Mutating an antibody Fv against GroES

The target is the bacterial co-chaperonin GroES: MNLRPLHDRVIVKRLENETKTASGIVIPENAAEKPDQGEVLAVGPGKKNDKGEVIALNVKVGDRVLFGKYSGQTVKVHGDELLVMKEDDLFAVVEK

The starting Fv, with each chain numbered sequentially: VH: QITLKESGPTLVKPTQTLTLTCTVSGFSLTSYEIHWIRQPPGKALEWLGVIYLSGTTKYNAAFMSRLTITKDNSKNQVVLTMNNMDPVDTATYYCARLDLITAVLDYWGQGTLVTVSS VL: DIQMTQSPSSLSASVGDRVTITCKASQDIGDDLAWYQQKPGKAPKLLIYDASTRFTGVPDRFSGSGYGTDFTFTISSLQPEDIATYFCQQKEKLPPTFGQGTKLEIK

A model of the two together, with the target as the first chain:
């Protein structure tokens, strides 16, 4: 069973921290600075604006994202630990 | 210049509700979490809770039934509300920001002493 | 919750002395440890994070080391302005927890 996030929520699987991308670009410059990372597994449909229009999320399934160490709520699904987070708690997408 | 400043009453009576406001400057509440920490006289610091970028919160289990943290990003304000105050809640209350990359509380407010007594 | 045990609780030293403070965690926290300075009536100030990394603007005389459960904070040559209480904090998990503090005085 997969989670279907509502509104502006995303489902994230936490990944092991890396200091470089596949191209060798260093995301954080300081070896001691290791922001938490994850892969987006599912995205919600978005938030409604004042006119009732749904504004879609900026992240997409497959994106590698950065977030605060303590952010999100952990849930277990079929033995996997996943994070349920709001998009606003993601602060960057890692570009290849 | 990065600053945080706690404001609110310095004396409350038992059973009353404490409301403290943290006013921030030099950074955006959309970029940093704000944590609340207190220090009872002569004792170690105790973490109370956090409000995230999104406005969601987590609280210390010891206080979560009495504690609410909210914020207004446009006013640069984070508000701590603590219900049913008791003399044991006498402490200096601090707000501090968390750097998301390093996960450190890098800047703290000066603190405000709140005394709970009849 | 992870307990942080700090020693000594107070310390008296002379200007120019090397000062060492220790902090022990009740479980493995890797390098997720920070050190703060707090002067009387003032806000806590971050000095060291990730056990050994100095925060911006912190003088070289302040240093930290350790990994796992045992951590050390050092002032290599004590200055008069270093009178303060120093405390550690684990940042491995919520709730973040703090040492009791070490009150540092100058003889």
């Amino acid at each position: 069973m997969n989670l279907r996030p509502l509104h502006d929520r995303v489902i994230v699987k936490r990944l092991e921290n890396e200091t470089k991308t596949a191209s060798g670009i260093v995301i954080p410059e300081n070896a001691a600075e290791k922001p938490d990372q994850g892969e987006v597994l599912a995205v919600g449909p978005g938030k409604k604006n004042d006119k009732g229009e749904v504004i879609a999320l900026n992240v997409k399934v497959g994106d590698r994202v950065l977030f605060g160490k303590y952010s999100g709520q952990t849930v277990k699904v079929h033995g996997d630990e996943l994070l349920v987070m709001k998009e606003d708690d993601l602060f960057a997408v890692v570009e290849k | 210049q990065i600053t945080l400043k706690e404001s609110g009453p310095t004396l409350v009576k038992p059973t009353q509700t404490l409301t403290l406001t943290c006013t921030v400057s030099g950074f955006s509440l959309t970029s940093y979490e704000i944590h609340w920490i207190r220090q009872p006289p002569g004792k170690a610091l105790e973490w109370l809770g956090v409000i995230y970028l999104s406005g969601t919160t987590k609280y210390n289990a010891a206080f979560m039934s009495r504690l609410t943290i909210t914020k207004d990003n446009s006013k640069n304000q984070v508000v701590l509300t603590m219900n049913n105050m008791d003399p044991v809640d006498t402490a200096t209350y601090y707000c501090a920001r968390l750097d998301l990359i390093t996960a450190v509380l890098d800047y703290w407010g000066q603190g405000t002493l709140v005394t709970v007594s009849s | 919750d992870i307990q942080m045990t700090q020693s000594p609780s107070s310390l008296s030293a002379s200007v120019g002395d090397r000062v060492t403070i220790t902090c022990k965690a009740s479980q493995d926290i890797g390098d997720d440890l920070a050190w703060y300075q707090q002067k009387p009536g003032k806000a806590p100030k971050l000095l060291i994070y990730d056990a050994s990394t100095r925060f911006t603007g912190v003088p070289d005389r302040f240093s930290g080391s350790g990994y796992g459960t045992d951590f050390t904070f050092t002032i290599s040559s004590l200055q008069p302005e270093d009178i303060a209480t120093y405390f550690c904090q684990q940042k491995e998990k919520l709730p973040p927890t703090f040492g009791q503090g070490t009150k540092l005085e100058i003889k």

All structures and binding changes here are a computational model's predictions, not experimental observations.

1. The first step, heavy I101L in CDR-H3, is predicted to weaken binding, so the starting Fv remains the template. Ile101 rests against target Phe91. Leucine keeps that contact and also reaches target Pro35, but heavy Leu98 comes away from target Tyr70. Moving the side chain's branch point may shift the loop enough to cost more than the added contact is worth.

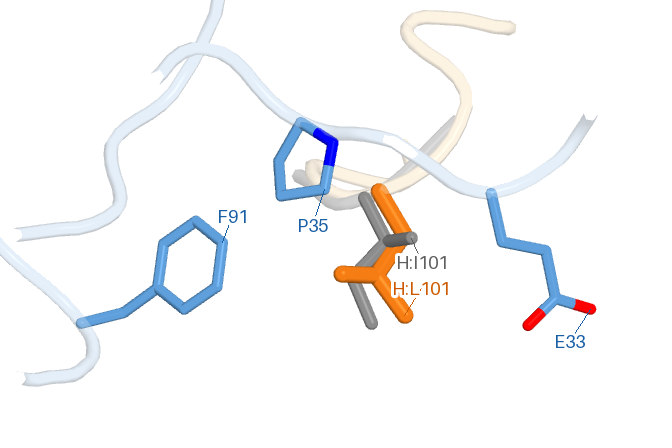
Heavy I101L beside target Glu33, Pro35 and Phe91, with the old side chain in gray, the new one in orange and the target's residues in blue. Each close-up shows one of several predicted models, with close polar atoms joined by dashes; the text follows the consensus of the predictions, so the two can differ.

2. Heavy L100H, next door in CDR-H3, is predicted to be strongly deleterious and is dropped. Leu100 also lies against target Phe91. The histidine variant cannot be placed reliably on GroES, so there are no new contacts to compare. A plausible reading is that a polar imidazole is a poor substitute for an aliphatic side chain on this hydrophobic patch.

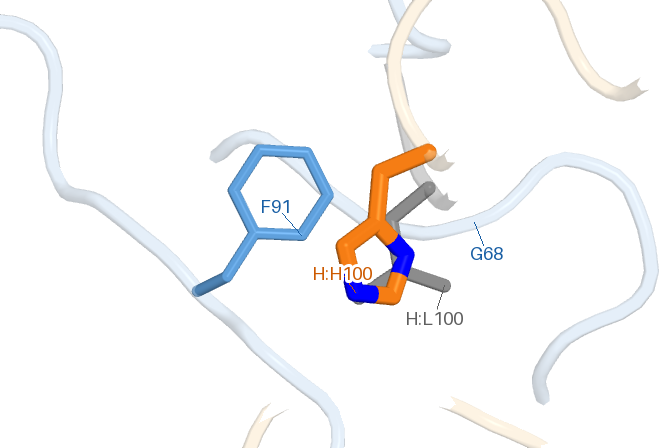
Heavy L100H with target Gly68 and Phe91.

3. Heavy E33Y in CDR-H1 and light D50Y in CDR-L2 together give a large predicted loss, and neither is kept. In the template, heavy Glu33 only grazes target Gly68, Tyr70 and Ser71, while light Asp50 sits against target Ala32. The double mutant has no dependable modelled arrangement. Two bulky rings in place of two acids could crowd the interface, but the blame cannot be assigned to either one.

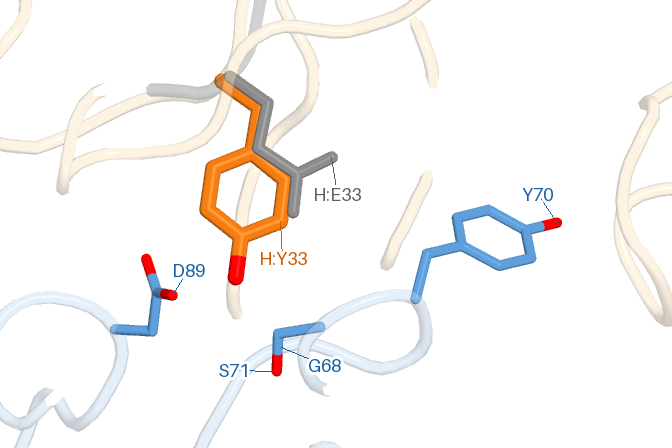
Heavy E33Y with target Gly68, Tyr70, Ser71 and Asp89.

4. With heavy T56D in CDR-H2, the modelled interface improves, and this variant becomes the template. Thr56 leans on target Lys86; aspartate preserves that contact and adds a salt bridge to the lysine. Elsewhere, light Tyr49 comes to rest on target Glu33. The new carboxylate is also close to target Asp89, a like charge, so the attraction to Lys86 presumably outweighs that repulsion.

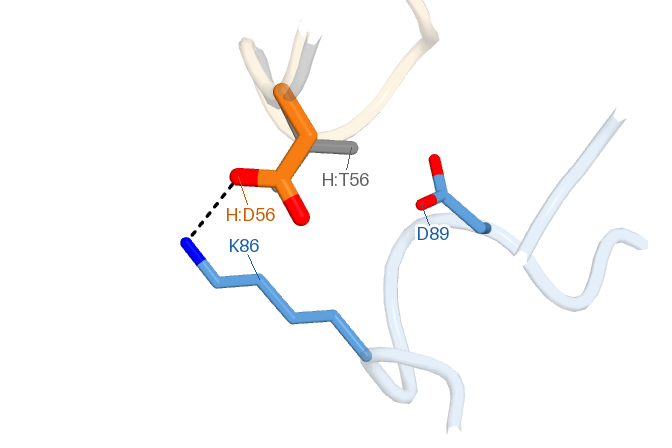
Heavy T56D with target Lys86 and Asp89.

5. Heavy I101R is predicted to be harmful, and isoleucine stays. In the current template, Ile101 touches target Glu33, Pro35 and Phe91. Arginine holds on to Glu33 alone, without forming a salt bridge, and light Tyr49 loses its contact with that same glutamate. The site seems to suit a compact hydrophobic side chain better than a long charged one, even with an acid nearby.

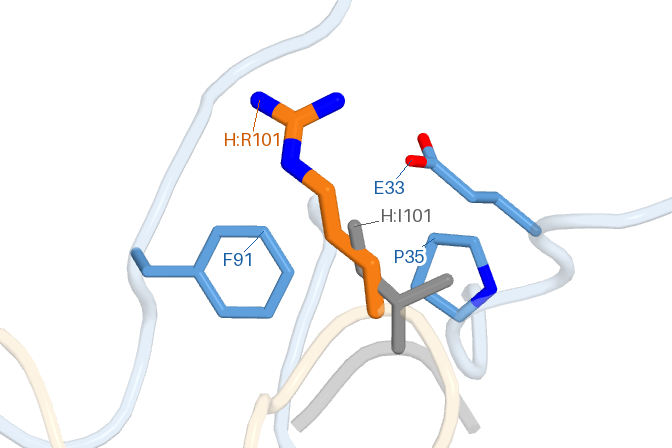
Heavy I101R with target Glu33, Pro35 and Phe91.

6. This step pairs heavy E33T in CDR-H1 with heavy L53N in CDR-H2, and the modelled interface deteriorates sharply. Both are discarded. Beforehand, heavy Glu33 hydrogen-bonds to target Ser71, and heavy Leu53 lies against target Asp89 while bonding to it through the backbone. Afterwards the model settles on no trustworthy binding mode. Threonine may be too short to reach Ser71, or asparagine may disturb the loop at Asp89; the step cannot separate these possibilities.

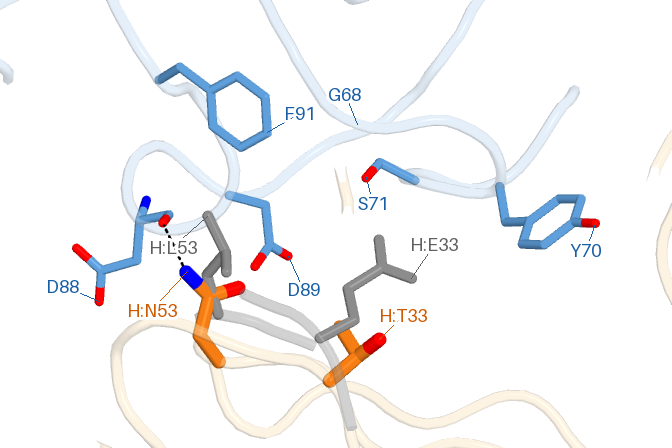
Heavy L53N and heavy E33T with target Gly68, Tyr70, Ser71, Asp88, Asp89 and Phe91.

7. Heavy A103S in CDR-H3 plus light P96L in CDR-L3 is predicted to strengthen binding greatly, and both enter the template. Heavy Ala103 touches only target Lys69, whereas serine touches Tyr70 as well. Light Pro96 has no persistent contact with GroES, whereas leucine reaches that same tyrosine. Meanwhile heavy His35 leaves Tyr70, and light Tyr49 loses its hydrogen bond and packing with target Glu33. Enclosing the tyrosine from both chains probably more than repays those losses, though neither mutation can be credited alone.

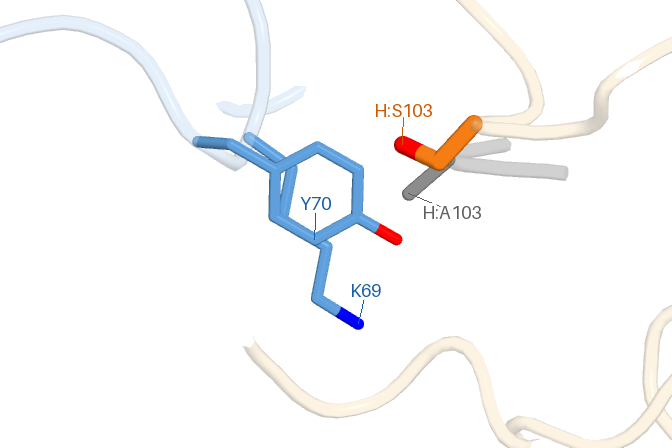
Heavy A103S with target Lys69 and Tyr70.

8. Heavy V104I in CDR-H3 is predicted to be neutral, so the template keeps valine. Neither side chain makes lasting contact with GroES, and the extra methyl group apparently has nothing to contribute to the interface.

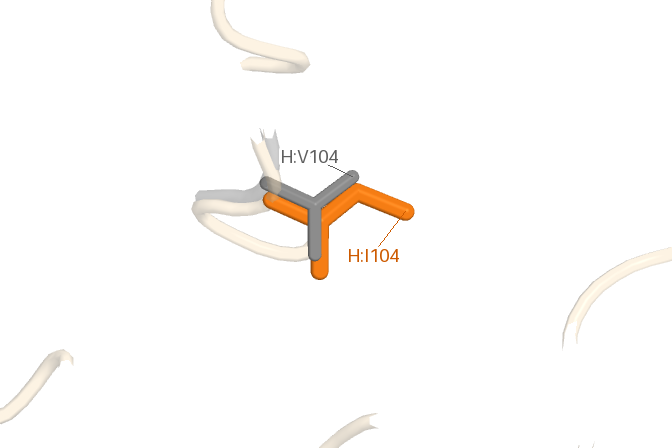
Heavy V104I, with no target residue near enough to be drawn.

9. Light D31E in CDR-L1 brings neither a predicted gain nor a loss and is not carried forward. The mutation lengthens the side chain while keeping its charge, but glutamate, like aspartate, finds no stable partner on the target.

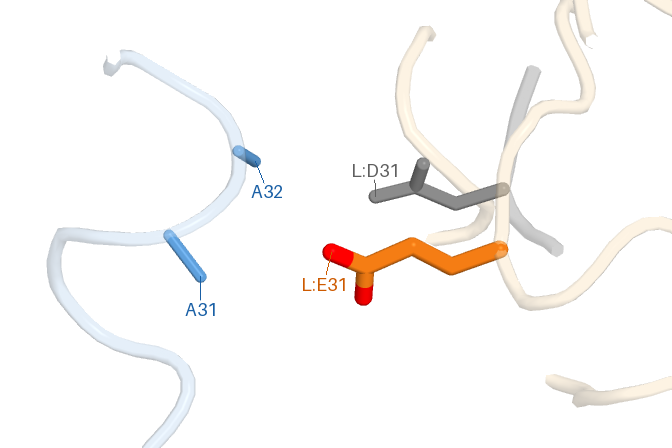
Light D31E with target Ala31 and Ala32.

10. Heavy S103Q is predicted to be very harmful, and serine is retained. Ser103 fits against both target Lys69 and Tyr70, while glutamine keeps only Lys69. A salt bridge appears between light Glu92 and target Lys69 but does not rescue the variant. The likely lesson is that there is room for only a small residue beside Tyr70 here.

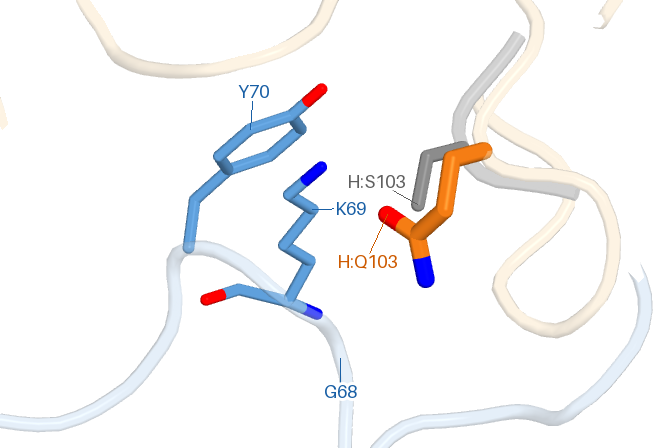
Heavy S103Q with target Gly68, Lys69 and Tyr70.

11. For light K93Y in CDR-L3, predicted binding is essentially unchanged, and so the template stands. Lys93 merely brushes target Tyr70, and the replacement tyrosine makes no consistent contact. Around it, light Tyr49 gains a hydrogen bond to target Glu33 and light Glu92 a salt bridge to target Lys69, while light Lys91 loses its backbone hydrogen bond to Lys69. These shifts may cancel, or may each matter little.

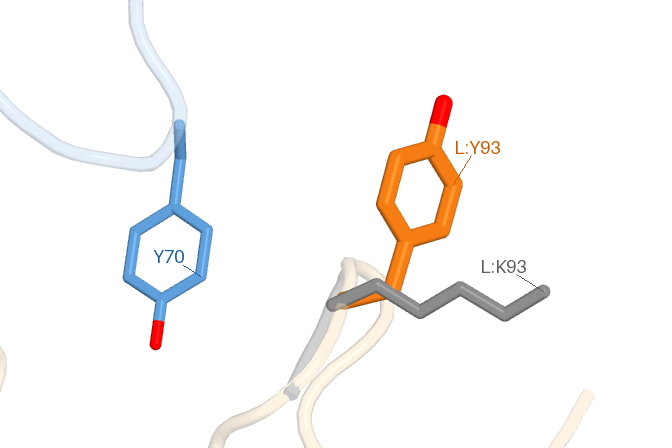
Light K93Y with target Tyr70.

12. Light D32L in CDR-L1 is predicted to be harmless but no help, and is not adopted. Asp32 forms a salt bridge with target Lys69, which leucine hardly reaches, and the backbone hydrogen bond from light Lys91 to Lys69 also disappears. The contacts alone would suggest a loss, so they do not explain the result. Perhaps the ion pair only just repays the cost of stripping water from its charges.

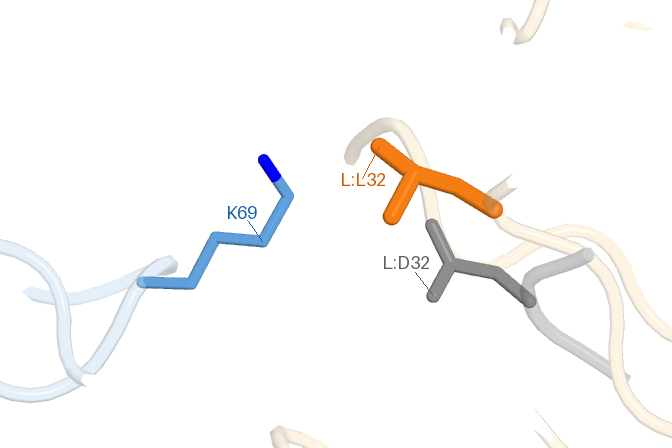
Light D32L with target Lys69.

13. Heavy Y52F in CDR-H2 is predicted to be beneficial and joins the template. Tyr52 lies against target Tyr70 and Ser71 and hydrogen-bonds to the Tyr70 backbone. Phenylalanine keeps the packing and gives up the bond, and light Lys91 loses its backbone bond to target Lys69. No new contact accounts for the gain. One possibility is that the ring does the useful work, while burying the hydroxyl costs more than its hydrogen bond returns.

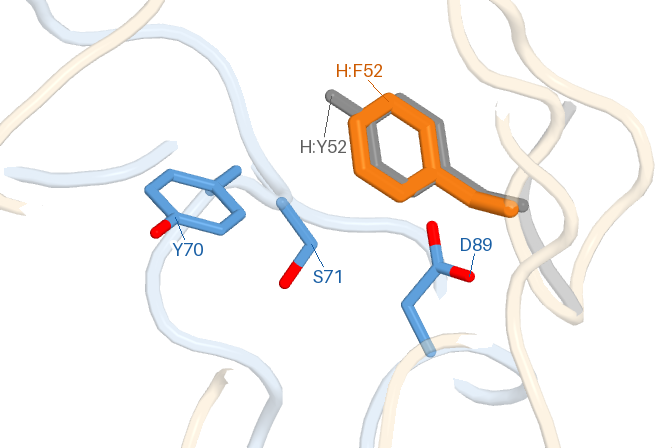
Heavy Y52F with target Tyr70, Ser71 and Asp89.

14. Heavy E33F in CDR-H1 produces a predicted loss, so glutamate stays. In this template, heavy Glu33 makes only glancing contact with target Gly68 and Tyr70. Phenylalanine settles onto Gly68, and light Lys91 regains its backbone bond to target Lys69, but heavy Ser103 loses contact with Tyr70. The ring may win its own contact at the expense of the fit around that tyrosine.

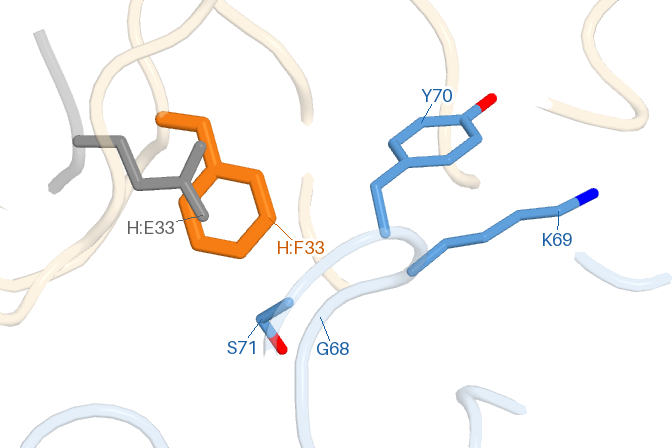
Heavy E33F with target Gly68, Lys69, Tyr70 and Ser71.

15. With light E92P in CDR-L3, the modelled interface deteriorates, and the mutation is set aside. Glutamate and proline both just skim target Lys69 and Tyr70, so the direct contacts say little. Further off, heavy His35 returns to Tyr70 while heavy Ser103 leaves it. Proline restricts the backbone and removes a negative charge near Lys69, and either change could alter how the Fv sits on this loop.

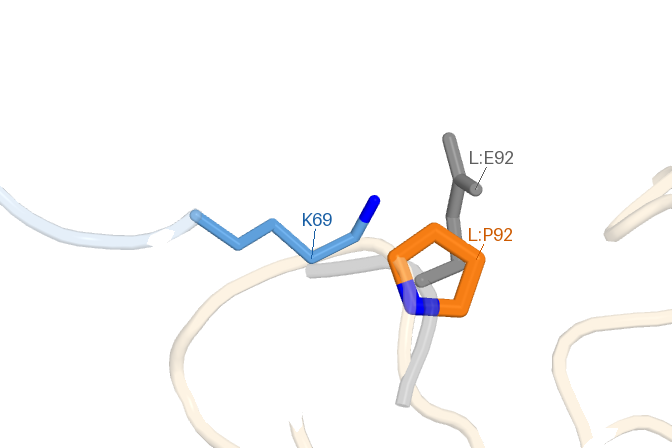
Light E92P with target Lys69.

The best design overall is the template from step 13. It carries heavy Y52F, T56D and A103S with light P96L, has a confidently modelled interface, and is predicted to bind much more strongly than the starting Fv.

Its sequence: VH: QITLKESGPTLVKPTQTLTLTCTVSGFSLTSYEIHWIRQPPGKALEWLGVIFLSGDTKYNAAFMSRLTITKDNSKNQVVLTMNNMDPVDTATYYCARLDLITSVLDYWGQGTLVTVSS VL: DIQMTQSPSSLSASVGDRVTITCKASQDIGDDLAWYQQKPGKAPKLLIYDASTRFTGVPDRFSGSGYGTDFTFTISSLQPEDIATYFCQQKEKLPLTFGQGTKLEIK

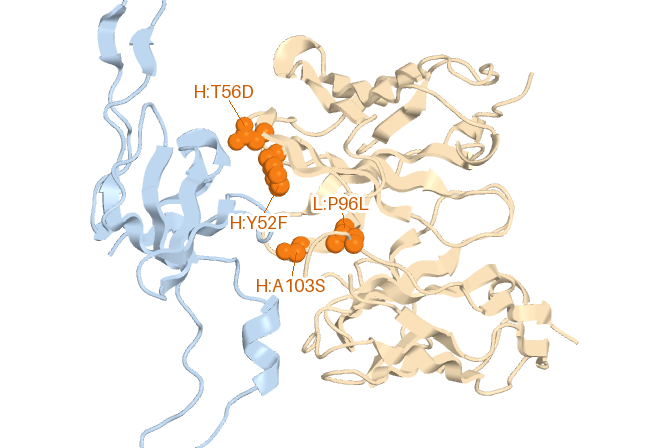
The whole final complex, with GroES in pale blue, the Fv in pale orange and the side chains that differ from the start as orange spheres.

Above all, the predictions favor a close, largely nonpolar fit around target Tyr70. Heavy Phe52 and Leu98 and light Leu94 and Leu96 supply it, together with a small residue, serine, at heavy 103. Heavy Lys58 adds hydrogen bonds to the backbone of target Tyr70 and Gly72, and the backbone of light Lys91 also bonds to Tyr70. Every step that loses the contact of heavy Leu98 or Ser103 with this tyrosine is a predicted loss, whereas the heavy His35 contact appears dispensable.

Two other patches support the modelled interface. At target Phe91 and Pro35, the predictions prefer aliphatic side chains, specifically heavy Leu100 and Ile101. At target Lys86 and Asp89 they prefer polar partners: an acid at heavy 56 for the lysine, and hydrogen bonds from heavy Ser54 and the Leu53 backbone for the aspartate. Salt bridges to target Lys69 seem to count for less, and the mutations tried at heavy 104 and light 31, 32 and 93 change little.

The predictions argue against polar or charged replacements facing target Phe91, a long side chain at heavy 103, and proline at light 92. They also favor leaving heavy Glu33 in place despite its modest contacts, although only its change to phenylalanine is tested alone.